The target is a hotdog fold thioesterase from Chryseobacterium.

Target sequence: LIEMPIKKEMINGLKTVHGGVTFAFADSALAFSSNNSGDAAVALNCIINFTKAGKEGDTFRAESILVNETRKTAVYDIKITNQNEELIAKFVGTVYKINKKVIEL

Starting antibody Fv, numbered sequentially along each chain: VH: QVQLQQSGPELVRPGVSVKISCKGSGYGHIDYRMHWVKQSHAESLEWIGVIKLDNGYANYNQKFKDKATMTVDISSSTAYLELARLTSEDSAIYYCARIDIRTLSFLYWGQGTLVTVSS VL: DIVMTQTPKFLLVSAGDKVTITCKASQSIDRYLTWYQQKPGQSPKLLIYYASRRHAGVPDRFTGSGYGTDFTFTISTVQAEDLAVYFCQQYLEGPYTFGGGTKVEIK

Structure prediction before any mutation:
Amino acid sequence: LIEMPIKKEMINGLKTVHGGVTFAFADSALAFSSNNSGDAAVALNCIINFTKAGKEGDTFRAESILVNETRKTAVYDIKITNQNEELIAKFVGTVYKINKKVIEL
Amino acid sequence: QVQLQQSGPELVRPGVSVKISCKGSGYGHIDYRMHWVKQSHAESLEWIGVIKLDNGYANYNQKFKDKATMTVDISSSTAYLELARLTSEDSAIYYCARIDIRTLSFLYWGQGTLVTVSS
Amino acid sequence: DIVMTQTPKFLLVSAGDKVTITCKASQSIDRYLTWYQQKPGQSPKLLIYYASRRHAGVPDRFTGSGYGTDFTFTISTVQAEDLAVYFCQQYLEGPYTFGGGTKVEIK
């Protein structure tokens, strides 16, 4: 449901993508996945494990699967790969559903 | 209804090349990349690689890097797999397949193209 | 490469029997595992994704379970129409790899 391609990531003399950029991308995928249900939601907990450094010129792909959902919460498993199908990071996010429809904001 | 239609069977001699095609039609929640899978016999499936249908960028399983070339005709959204310098070990059924974005799994498969390399 | 070891290679069973197939990954693949069914002369058909989720329209007799490296696929009450080769596949990372397949035949 959630494909969020990154066109390119720029890095300086270390030649690797900053971990904060990878986290922000995963968090964006979480937000899109959770808001697609029609209820506004906020992140409660996010965990990322970085498995491979990103490089200049990479394109990241985030793939989201709903793990579990209750009336108030949802958990998503998010896998980030690069253009070569290499695993860049694994992310698990938990959101809390608030009592507002997304369109009322 | 997503459908993948592959070109017909090929009977070829060792040492030549063969190029097979895969054309998709229909609508669905599909990833815009095309994958290729080799089936040497009933119990042996191997992923060859993936190609983006919008720009032709290809990523290969290292095992097939010197054997297979994937291309695309962007205007027709037709993917091609070319197999070079064929030997009897290349005799197989070759499938194109596409990922369903909801399951992240190969939901859509072509009918398969049989390539037979005669000695 | 992540190696998928699938057992058994062959099962001869009677209609109504329970079929159990296992798949072991050489390293953790979390739940990124798919089970396919391939009937004679046909392309693979998606049965189970994310280790345990049945794809729409797949009968309840087909189940999957497991996490990490050890996965199980079960047909609770096999029917004549279940004659096929069954494959697991990991999709955590490329190259995507398949188990060696299990041929299920019905007496």
């Amino acid at each position: 449901l959630i494909e969020m391609p990154i066109k390119k990531e720029m890095i300086n003399g270390l030649k690797t993508v900053h971990g904060g950029v990878t986290f922000a991308f995963a968090d964006s995928a979480l937000a899109f996945s959770s808001n697609n249900s029609g209820d506004a939601a906020v992140a409660l907990n996010c965990i990322i494990n970085f498995t491979k450094a990103g490089k200049e010129g990479d394109t990241f792909r985030a793939e989201s699967i709903l793990v579990n959902e209750t009336r108030k919460t949802a958990v998503y498993d998010i896998k980030i790969t690069n253009q070569n199908e290499e695993l860049i990071a694994k992310f698990v996010g938990t959101v809390y559903k608030i009592n507002k429809k997304v369109i009322e904001l | 209804q997503v459908q993948l239609q592959q070109s017909g069977p090929e009977l070829v001699r060792p040492g030549v090349s063969v190029k097979i095609s895969c054309k998709g039609s229909g609508y669905g929640h599909i990833d815009y990349r095309m994958h290729w899978v080799k089936q040497s016999h009933a119990e042996s499936l191997e992923w060859i690689g993936v190609i983006k249908l919008d720009n032709g960028y290809a990523n290969y399983n290292q095992k097939f890097k010197d054997k297979a070339t994937m291309t695309v005709d962007i205007s027709s959204s037709t993917a091609y797999l070319e197999l070079a310098r064929l030997t009897s070990e290349d005799s197989a059924i070759y499938y194109c397949a596409r990922i369903d974005i909801r399951t992240l799994s190969f939901l859509y498969w072509g009918q398969g193209t049989l390539v037979t390399v005669s000695s | 490469d992540i190696v998928m070891t699938q057992t058994p290679k062959f099962l001869l069973v009677s209609a109504g029997d329970k079929v159990t197939i296992t798949c072991k990954a050489s390293q953790s693949i979390d739940r990124y595992l798919t089970w396919y069914q391939q009937k004679p002369g046909q392309s693979p058909k998606l049965l189970i994704y994310y280790a345990s989720r049945r794809h729409a329209g797949v009968p309840d007799r087909f189940t999957g379970s497991g996490y990490g490296t050890d996965f199980t696929f079960t047909i609770s009450t096999v029917q004549a129409e279940d004659l096929a080769v069954y494959f697991c596949q990991q999709y955590l990372e490329g190259p995507y790899t398949f188990g060696g397949g299990t041929k299920v035949e019905i007496k």

All structures and binding outcomes here are computational predictions, and none has been measured.

What happens with VH K52R, VH F106L and VL R53K?

The variant is expected to be a stronger binder and becomes the running best. VH Arg52 forms a salt bridge with target Glu3 where lysine had no steady partner, and VH Tyr32 gains a hydrogen bond to the same glutamate. VL Lys53 gives up arginine's bond to the target Leu66 backbone, but keeps the one to Val67 and packs there. VH position 106 makes no lasting contact either way. No single mutation can be credited.

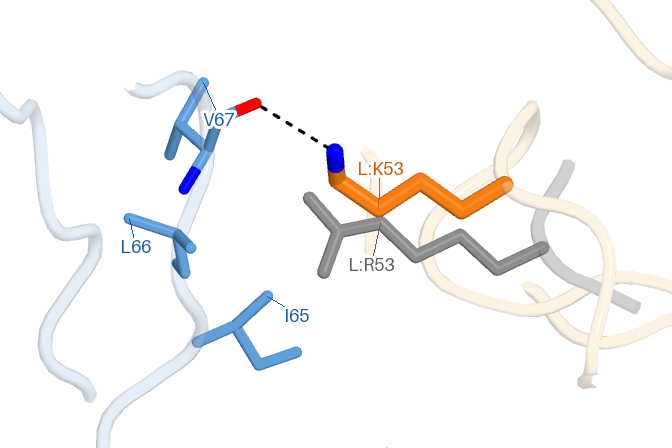
VL R53K near target Ile65, Leu66 and Val67, with the old side chain gray, the new one orange and the target blue. The close-ups each come from a single predicted structure, whose polar contacts are dashed; some don't hold up in repeat predictions, and the text doesn't count them.

How do VH D31T, VH I101L and VL Y32S fare?

They bring a large predicted loss, with no reliable pose. In the running best, VL Tyr32 hydrogen-bonds to target Asp77 and lies against Lys79, a reach that serine probably cannot match. Threonine also lacks the charge that pairs VH Asp31 with target Arg61, while VH Ile101 only grazes target Ser64.

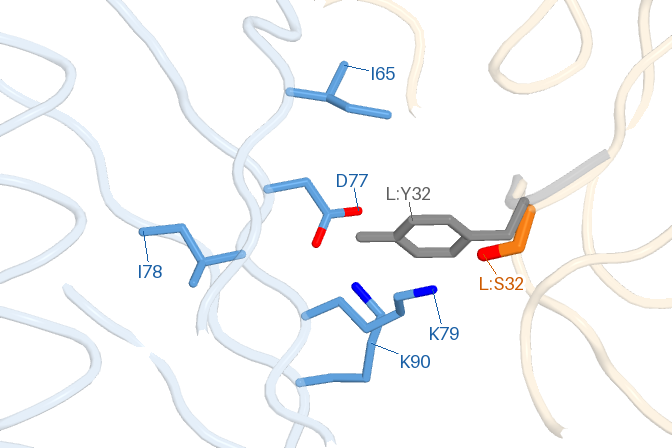
VL Y32S overlaid on the earlier pose, near target Asp77 and Lys79.

What comes of VL Y50L, Y91R and Y96N?

This design is far inferior by the score. VL Leu50 still meets target Ile65 but loses tyrosine's contact with Val67 and hydrogen bond to Asp77. VL Asn96 lets go of target Glu85. VL Arg91 keeps the backbone bond to target Lys79 but puts a positive charge beside it. Lost ring contacts and repulsion may both contribute.

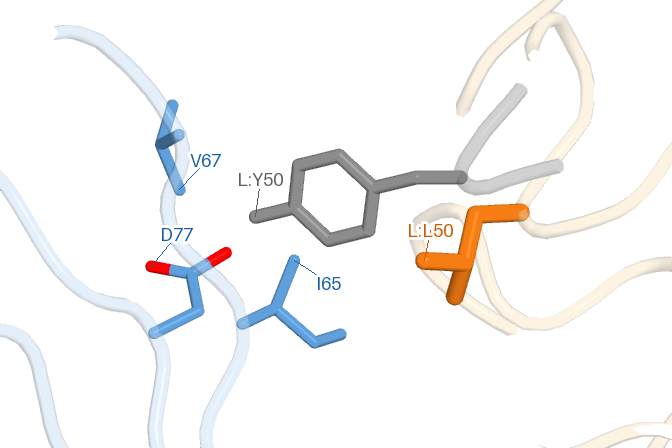
VL Y50L beside target Ile65, Val67 and Asp77.

What if VH R52G and Y57F are combined with VL Y32S?

A much weaker binder is expected, and its placement is uncertain. Each mutation removes a polar group that the running best uses: VH Arg52 pairs with target Glu3, VH Tyr57 bonds to target Asn84, and VL Tyr32 bonds to target Asp77. Their separate costs are unknown.

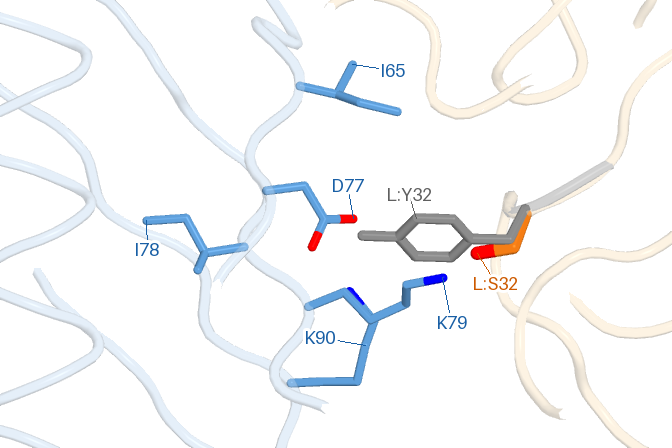
VL Y32S placed on the earlier pose, with target Asp77, Lys79 and Lys90.

Where do VL D30Y, Y32N and Y96P lead?

The set is predicted to be severely damaging and yields no dependable structure. It removes the salt bridge from VL Asp30 to target Lys90, along with the tyrosines that bond to target Asp77 and Glu85. Proline may also distort the third VL binding loop.

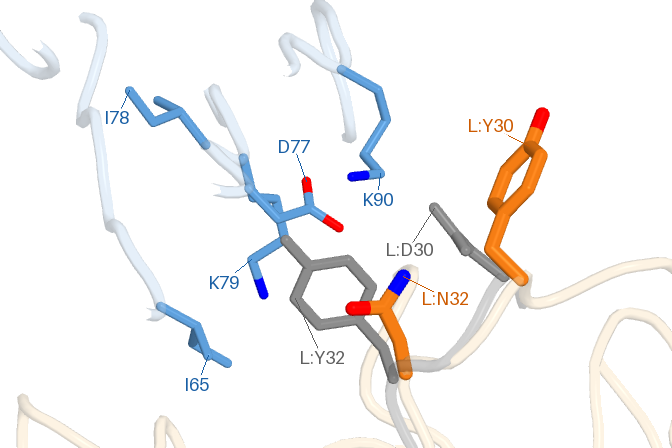
VL Y32N and D30Y superimposed on the earlier pose, near target Asp77, Lys79 and Lys90.

What is the effect of VH Y32F with VL E93Q and Y96D?

The result is a predicted loss. Lacking a hydroxyl, VH Phe32 only brushes target Glu3 and Arg61, both of which the tyrosine hydrogen-bonds. VL Gln93 stays against target Leu87 but drops the bond to its backbone. VL Asp96 loses target Glu85, as might be expected of a short acid facing another acid.

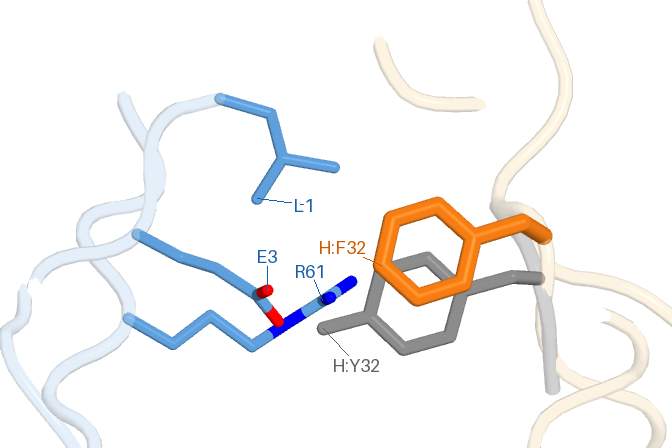
VH Y32F beside target Leu1, Glu3 and Arg61.

How does the design respond to VH I101T with VL D30F and L92T?

It is superior by the score, and all three mutations pass into the running best. VL Asp30 pairs with target Lys90 but sits near the like charge of Asp77, whereas phenylalanine rests against target Thr51, Leu87 and Lys90. Exchanging mixed electrostatics for nonpolar contact plausibly helps, though this round does not isolate it. VL Thr92 retains target Leu87 but loses a backbone bond to Lys79, and VH position 101 still only skims target Ser64.

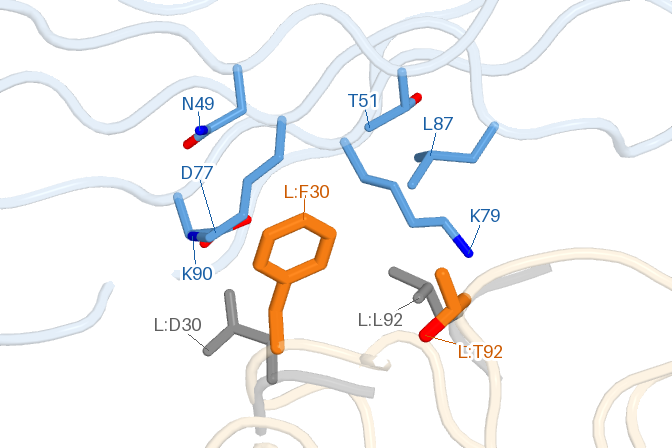
VL D30F and L92T among target Thr51, Asp77, Lys79, Leu87 and Lys90.

What about VH N59W with VL Y91Q and G94L?

The predicted loss is large, and the model cannot place the antibody with confidence. In the running best, VH Asn59 fits against the target loop from Gln83 to Glu85, and VL Gly94 bonds backbone to backbone with target Glu85. Bulkier residues may crowd this close approach. Replacing VL Tyr91 could also disturb its backbone bond to target Lys79.

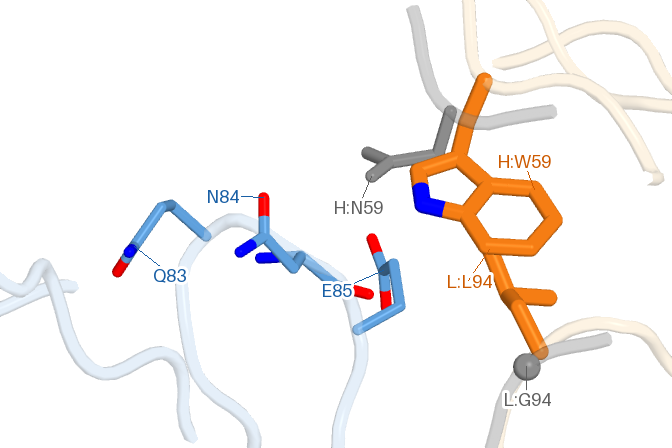
VH N59W and VL G94L at target Gln83, Asn84 and Glu85.

What follows from VH R33S, VH R52F and VL K53F?

This variant is expected to be a far weaker binder, with no trustworthy pose. Three positive charges go at once: VH Arg33 bridges target Glu63 and Glu85, VH Arg52 pairs with target Glu3, and VL Lys53 bonds to the target Val67 backbone. A poorer match to the glutamates is a likely cause.

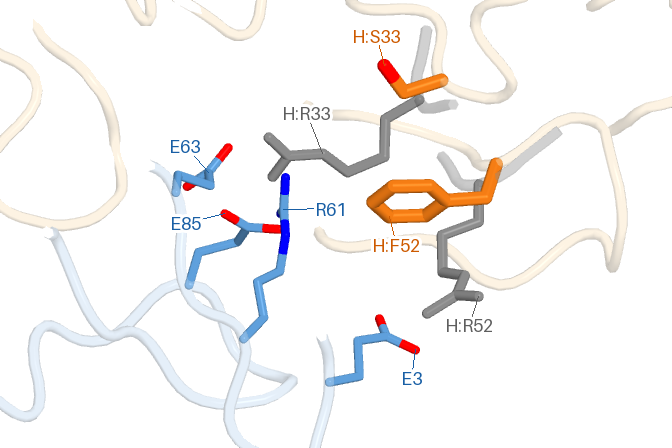
VH R33S and R52F laid over the earlier pose, with target Glu3, Arg61, Glu63 and Glu85.

How does VH Y32Q work out alongside VL E93N and Y96R?

The combination is inferior by the score. VH Gln32 loses tyrosine's contacts with target Leu1 and Glu3. VL Asn93 keeps the bond to the target Leu87 backbone but sheds the packing. VL Arg96 makes a salt bridge with target Glu85 in place of tyrosine's hydrogen bond and packing, yet also approaches target Lys79, so repulsion may offset the attraction.

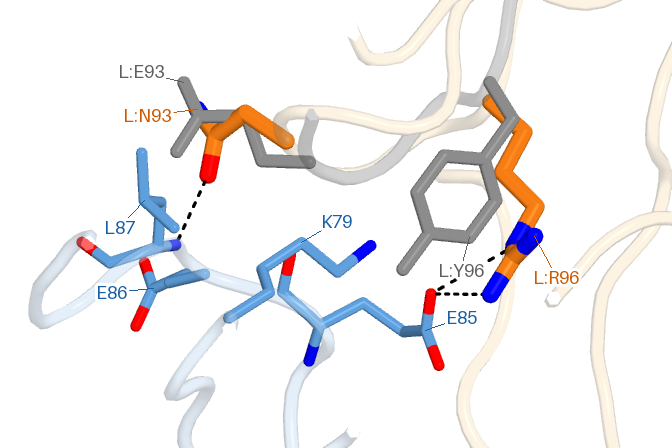
VL E93N and Y96R near target Lys79, Glu85, Glu86 and Leu87.

What do three tryptophans, VL F30W, Y50W and Y96W, do?

They are predicted to be damaging. VL Trp30 keeps target Leu87 and Lys90 but loses Thr51. VL Trp50 preserves the packing without the hydrogen bond to target Asp77, and VL Trp96 hardly reaches target Glu85. Larger rings appear to be a poor exchange for well-placed tyrosine hydroxyls.

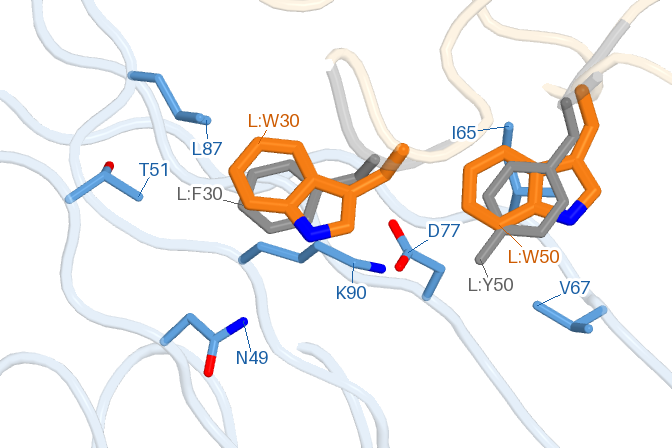
VL Y50W and F30W with target Thr51, Ile65, Val67, Asp77, Leu87 and Lys90.

What results from VH T101S with VL F30Q and Y96T?

The design is far inferior by the score, and its pose is unresolved. It gives up the VL Phe30 ring on target Thr51, Leu87 and Lys90, and the VL Tyr96 ring on target Glu85. These probably matter more than the faint touch of VH Thr101 on target Ser64.

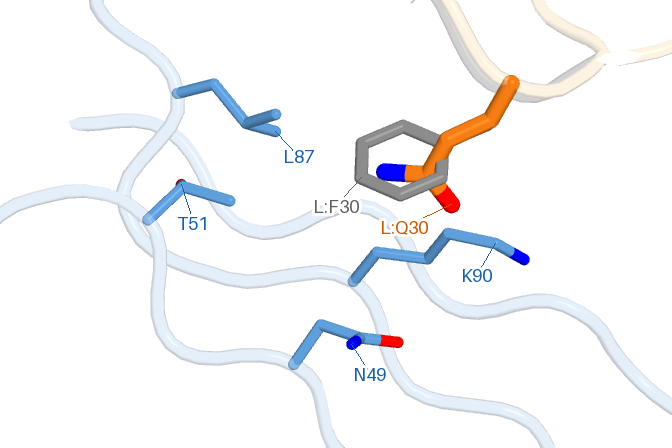
VL F30Q overlaid on the earlier pose, near target Thr51, Leu87 and Lys90.

How do VH Y32K, VL Y32F and VL T92D compare with the running best?

They produce a large predicted loss and no credible pose. The tyrosine hydrogen bonds to target Glu3 and Asp77 are both forfeited, and a charge replaces VL Thr92 beside the nonpolar target Leu87. Keeping a ring at VL position 32 is not enough in this combination.

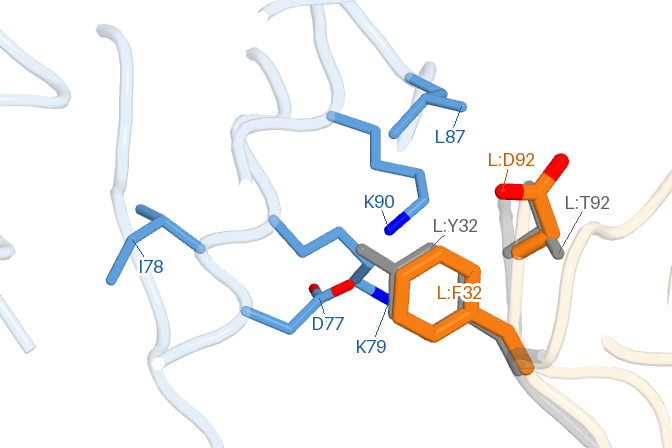
VL Y32F and T92D set on the earlier pose, with target Asp77, Lys79 and Leu87.

What happens with VH R52H, N55T and L104I?

They are predicted to be tolerated, with about the same standing, and the running best stays as it is. VH Ile104 covers target Glu63 and Ile65 as leucine does, adding Ser64. VH position 55 has no steady contact before or after. VH His52 loses the salt bridge to target Glu3, which suggests that the bridge is dispensable or compensated here.

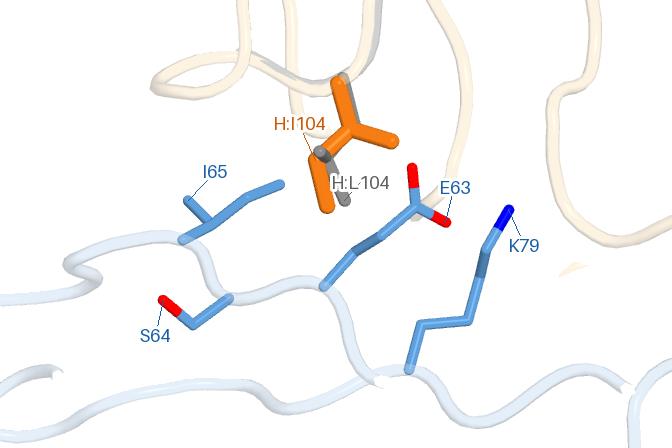
VH L104I against target Glu63, Ser64 and Ile65.

And if VH R52H comes with VH N59D and VL K53R?

Now a weaker binder is expected. VH His52 again lacks the salt bridge, while VL Arg53 regains the bond to the target Leu66 backbone. VH Asp59 loses asparagine's bond to the target Gln83 backbone and sets an acid against Glu85. Given the previous round, this aspartate is a reasonable suspect, though an unproven one.

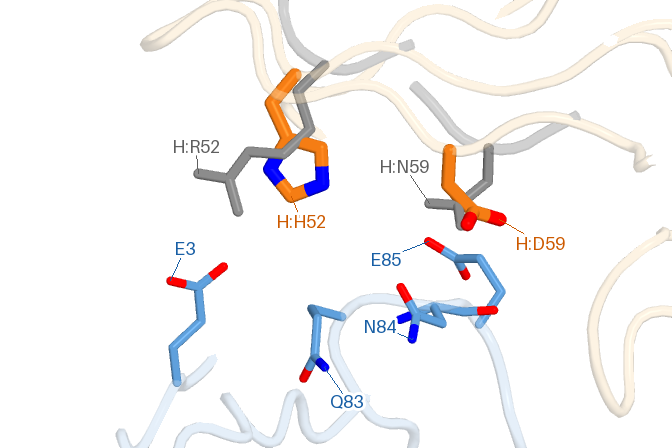
VH N59D and R52H near target Glu3, Gln83, Asn84 and Glu85.

What do VH R52K, VH L104F and VL G94F bring?

Together they are predicted to be highly damaging. VH Lys52 does not hold target Glu3, and VH Phe104 meets the same residues as leucine. VL Phe94 lies on target Asn84 and Glu85 but loses glycine's backbone hydrogen bond. The bridge from VH Arg33 to target Glu63 also disappears, so the added bulk may shift the fit.

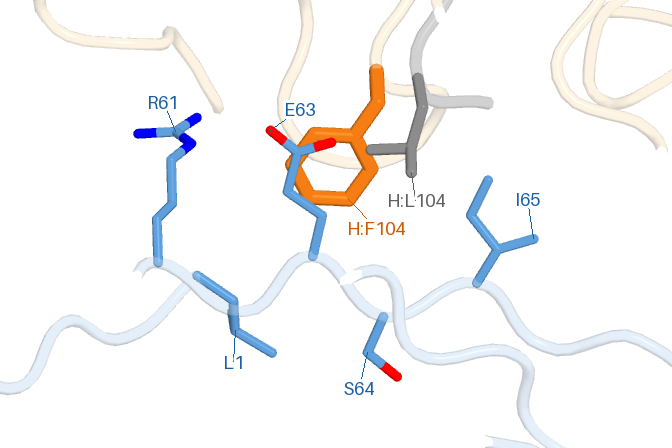
VH L104F beside target Arg61, Glu63 and Ile65.

How do VH V50K, Y57Q and T103V turn out?

The outcome is a predicted loss. VH Lys50 adds a salt bridge to valine's contact with target Glu85, but VH Gln57 loses tyrosine's hold on target Gln83 and Asn84. VH position 103 remains marginal at target Ile65. The new charge pair apparently does not repay what the set gives up.

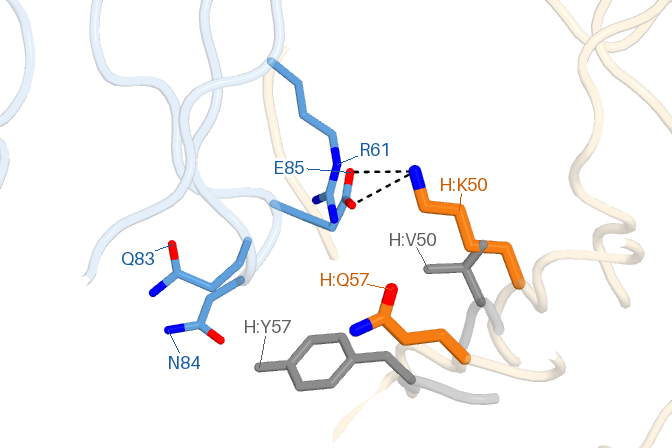
VH V50K and Y57Q near target Gln83, Asn84 and Glu85.

What is the effect of VL F30W, K53M and T92W?

A much weaker binder is expected, with no settled pose. VL Phe30 and Thr92 both touch target Leu87 in the running best, so two tryptophans may compete for space. Methionine also cannot donate the side-chain hydrogen bond that VL Lys53 offers the target Val67 backbone.

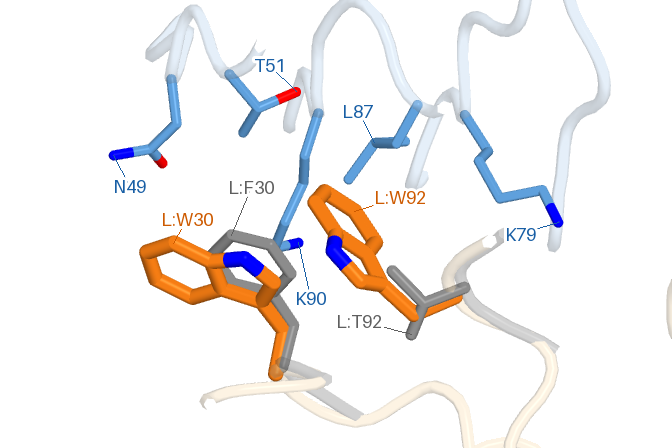
VL T92W and F30W superimposed on the earlier pose, near target Thr51, Leu87 and Lys90.

Which design is best overall?

It carries VH K52R, I101T and F106L with VL D30F, R53K and L92T. It is far superior to the start by the score, and its interface is predicted with confidence.

Its sequence: VH: QVQLQQSGPELVRPGVSVKISCKGSGYGHIDYRMHWVKQSHAESLEWIGVIRLDNGYANYNQKFKDKATMTVDISSSTAYLELARLTSEDSAIYYCARIDTRTLSLLYWGQGTLVTVSS VL: DIVMTQTPKFLLVSAGDKVTITCKASQSIFRYLTWYQQKPGQSPKLLIYYASKRHAGVPDRFTGSGYGTDFTFTISTVQAEDLAVYFCQQYTEGPYTFGGGTKVEIK

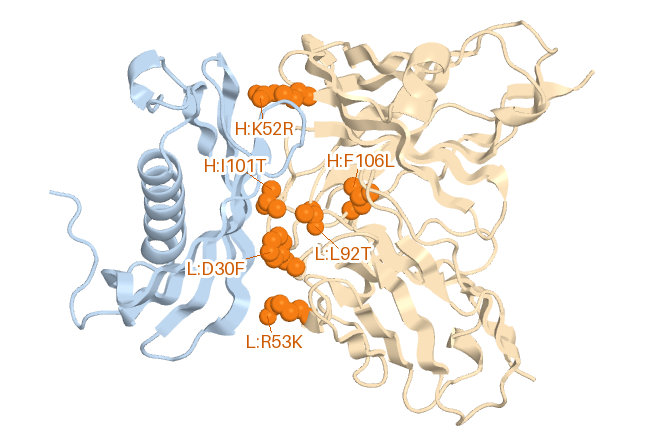
The whole final complex, with the target pale blue, the binder pale orange and side chains that differ from the start as orange spheres.

What does this target want from a binder?

Since mutations always come in groups, preferences at single positions are inferences. The predictions favor tyrosines that both pack and hydrogen-bond: VL Tyr32 and Tyr50 at target Asp77, VL Tyr96 at target Glu85, VH Tyr32 at target Leu1 and Glu3, and VH Tyr57 at target Gln83 and Asn84. They also favor positive charge facing the target's glutamates, from VH Arg33 and, less strictly, VH Arg52.

Nonpolar contact appears suitable at VL position 30, with phenylalanine by target Leu87, and at VH position 104, with leucine or isoleucine on target Ile65. Hydrogen bonds to the target backbone come from compact VL Gly94 and VH Asn59, and from a basic residue at VL position 53.

The predictions disfavor replacing the interface tyrosines, adding bulk against the target loop from Gln83 to Glu85, enlarging contact residues to tryptophan, and placing like charges beside target Lys79 or Glu85.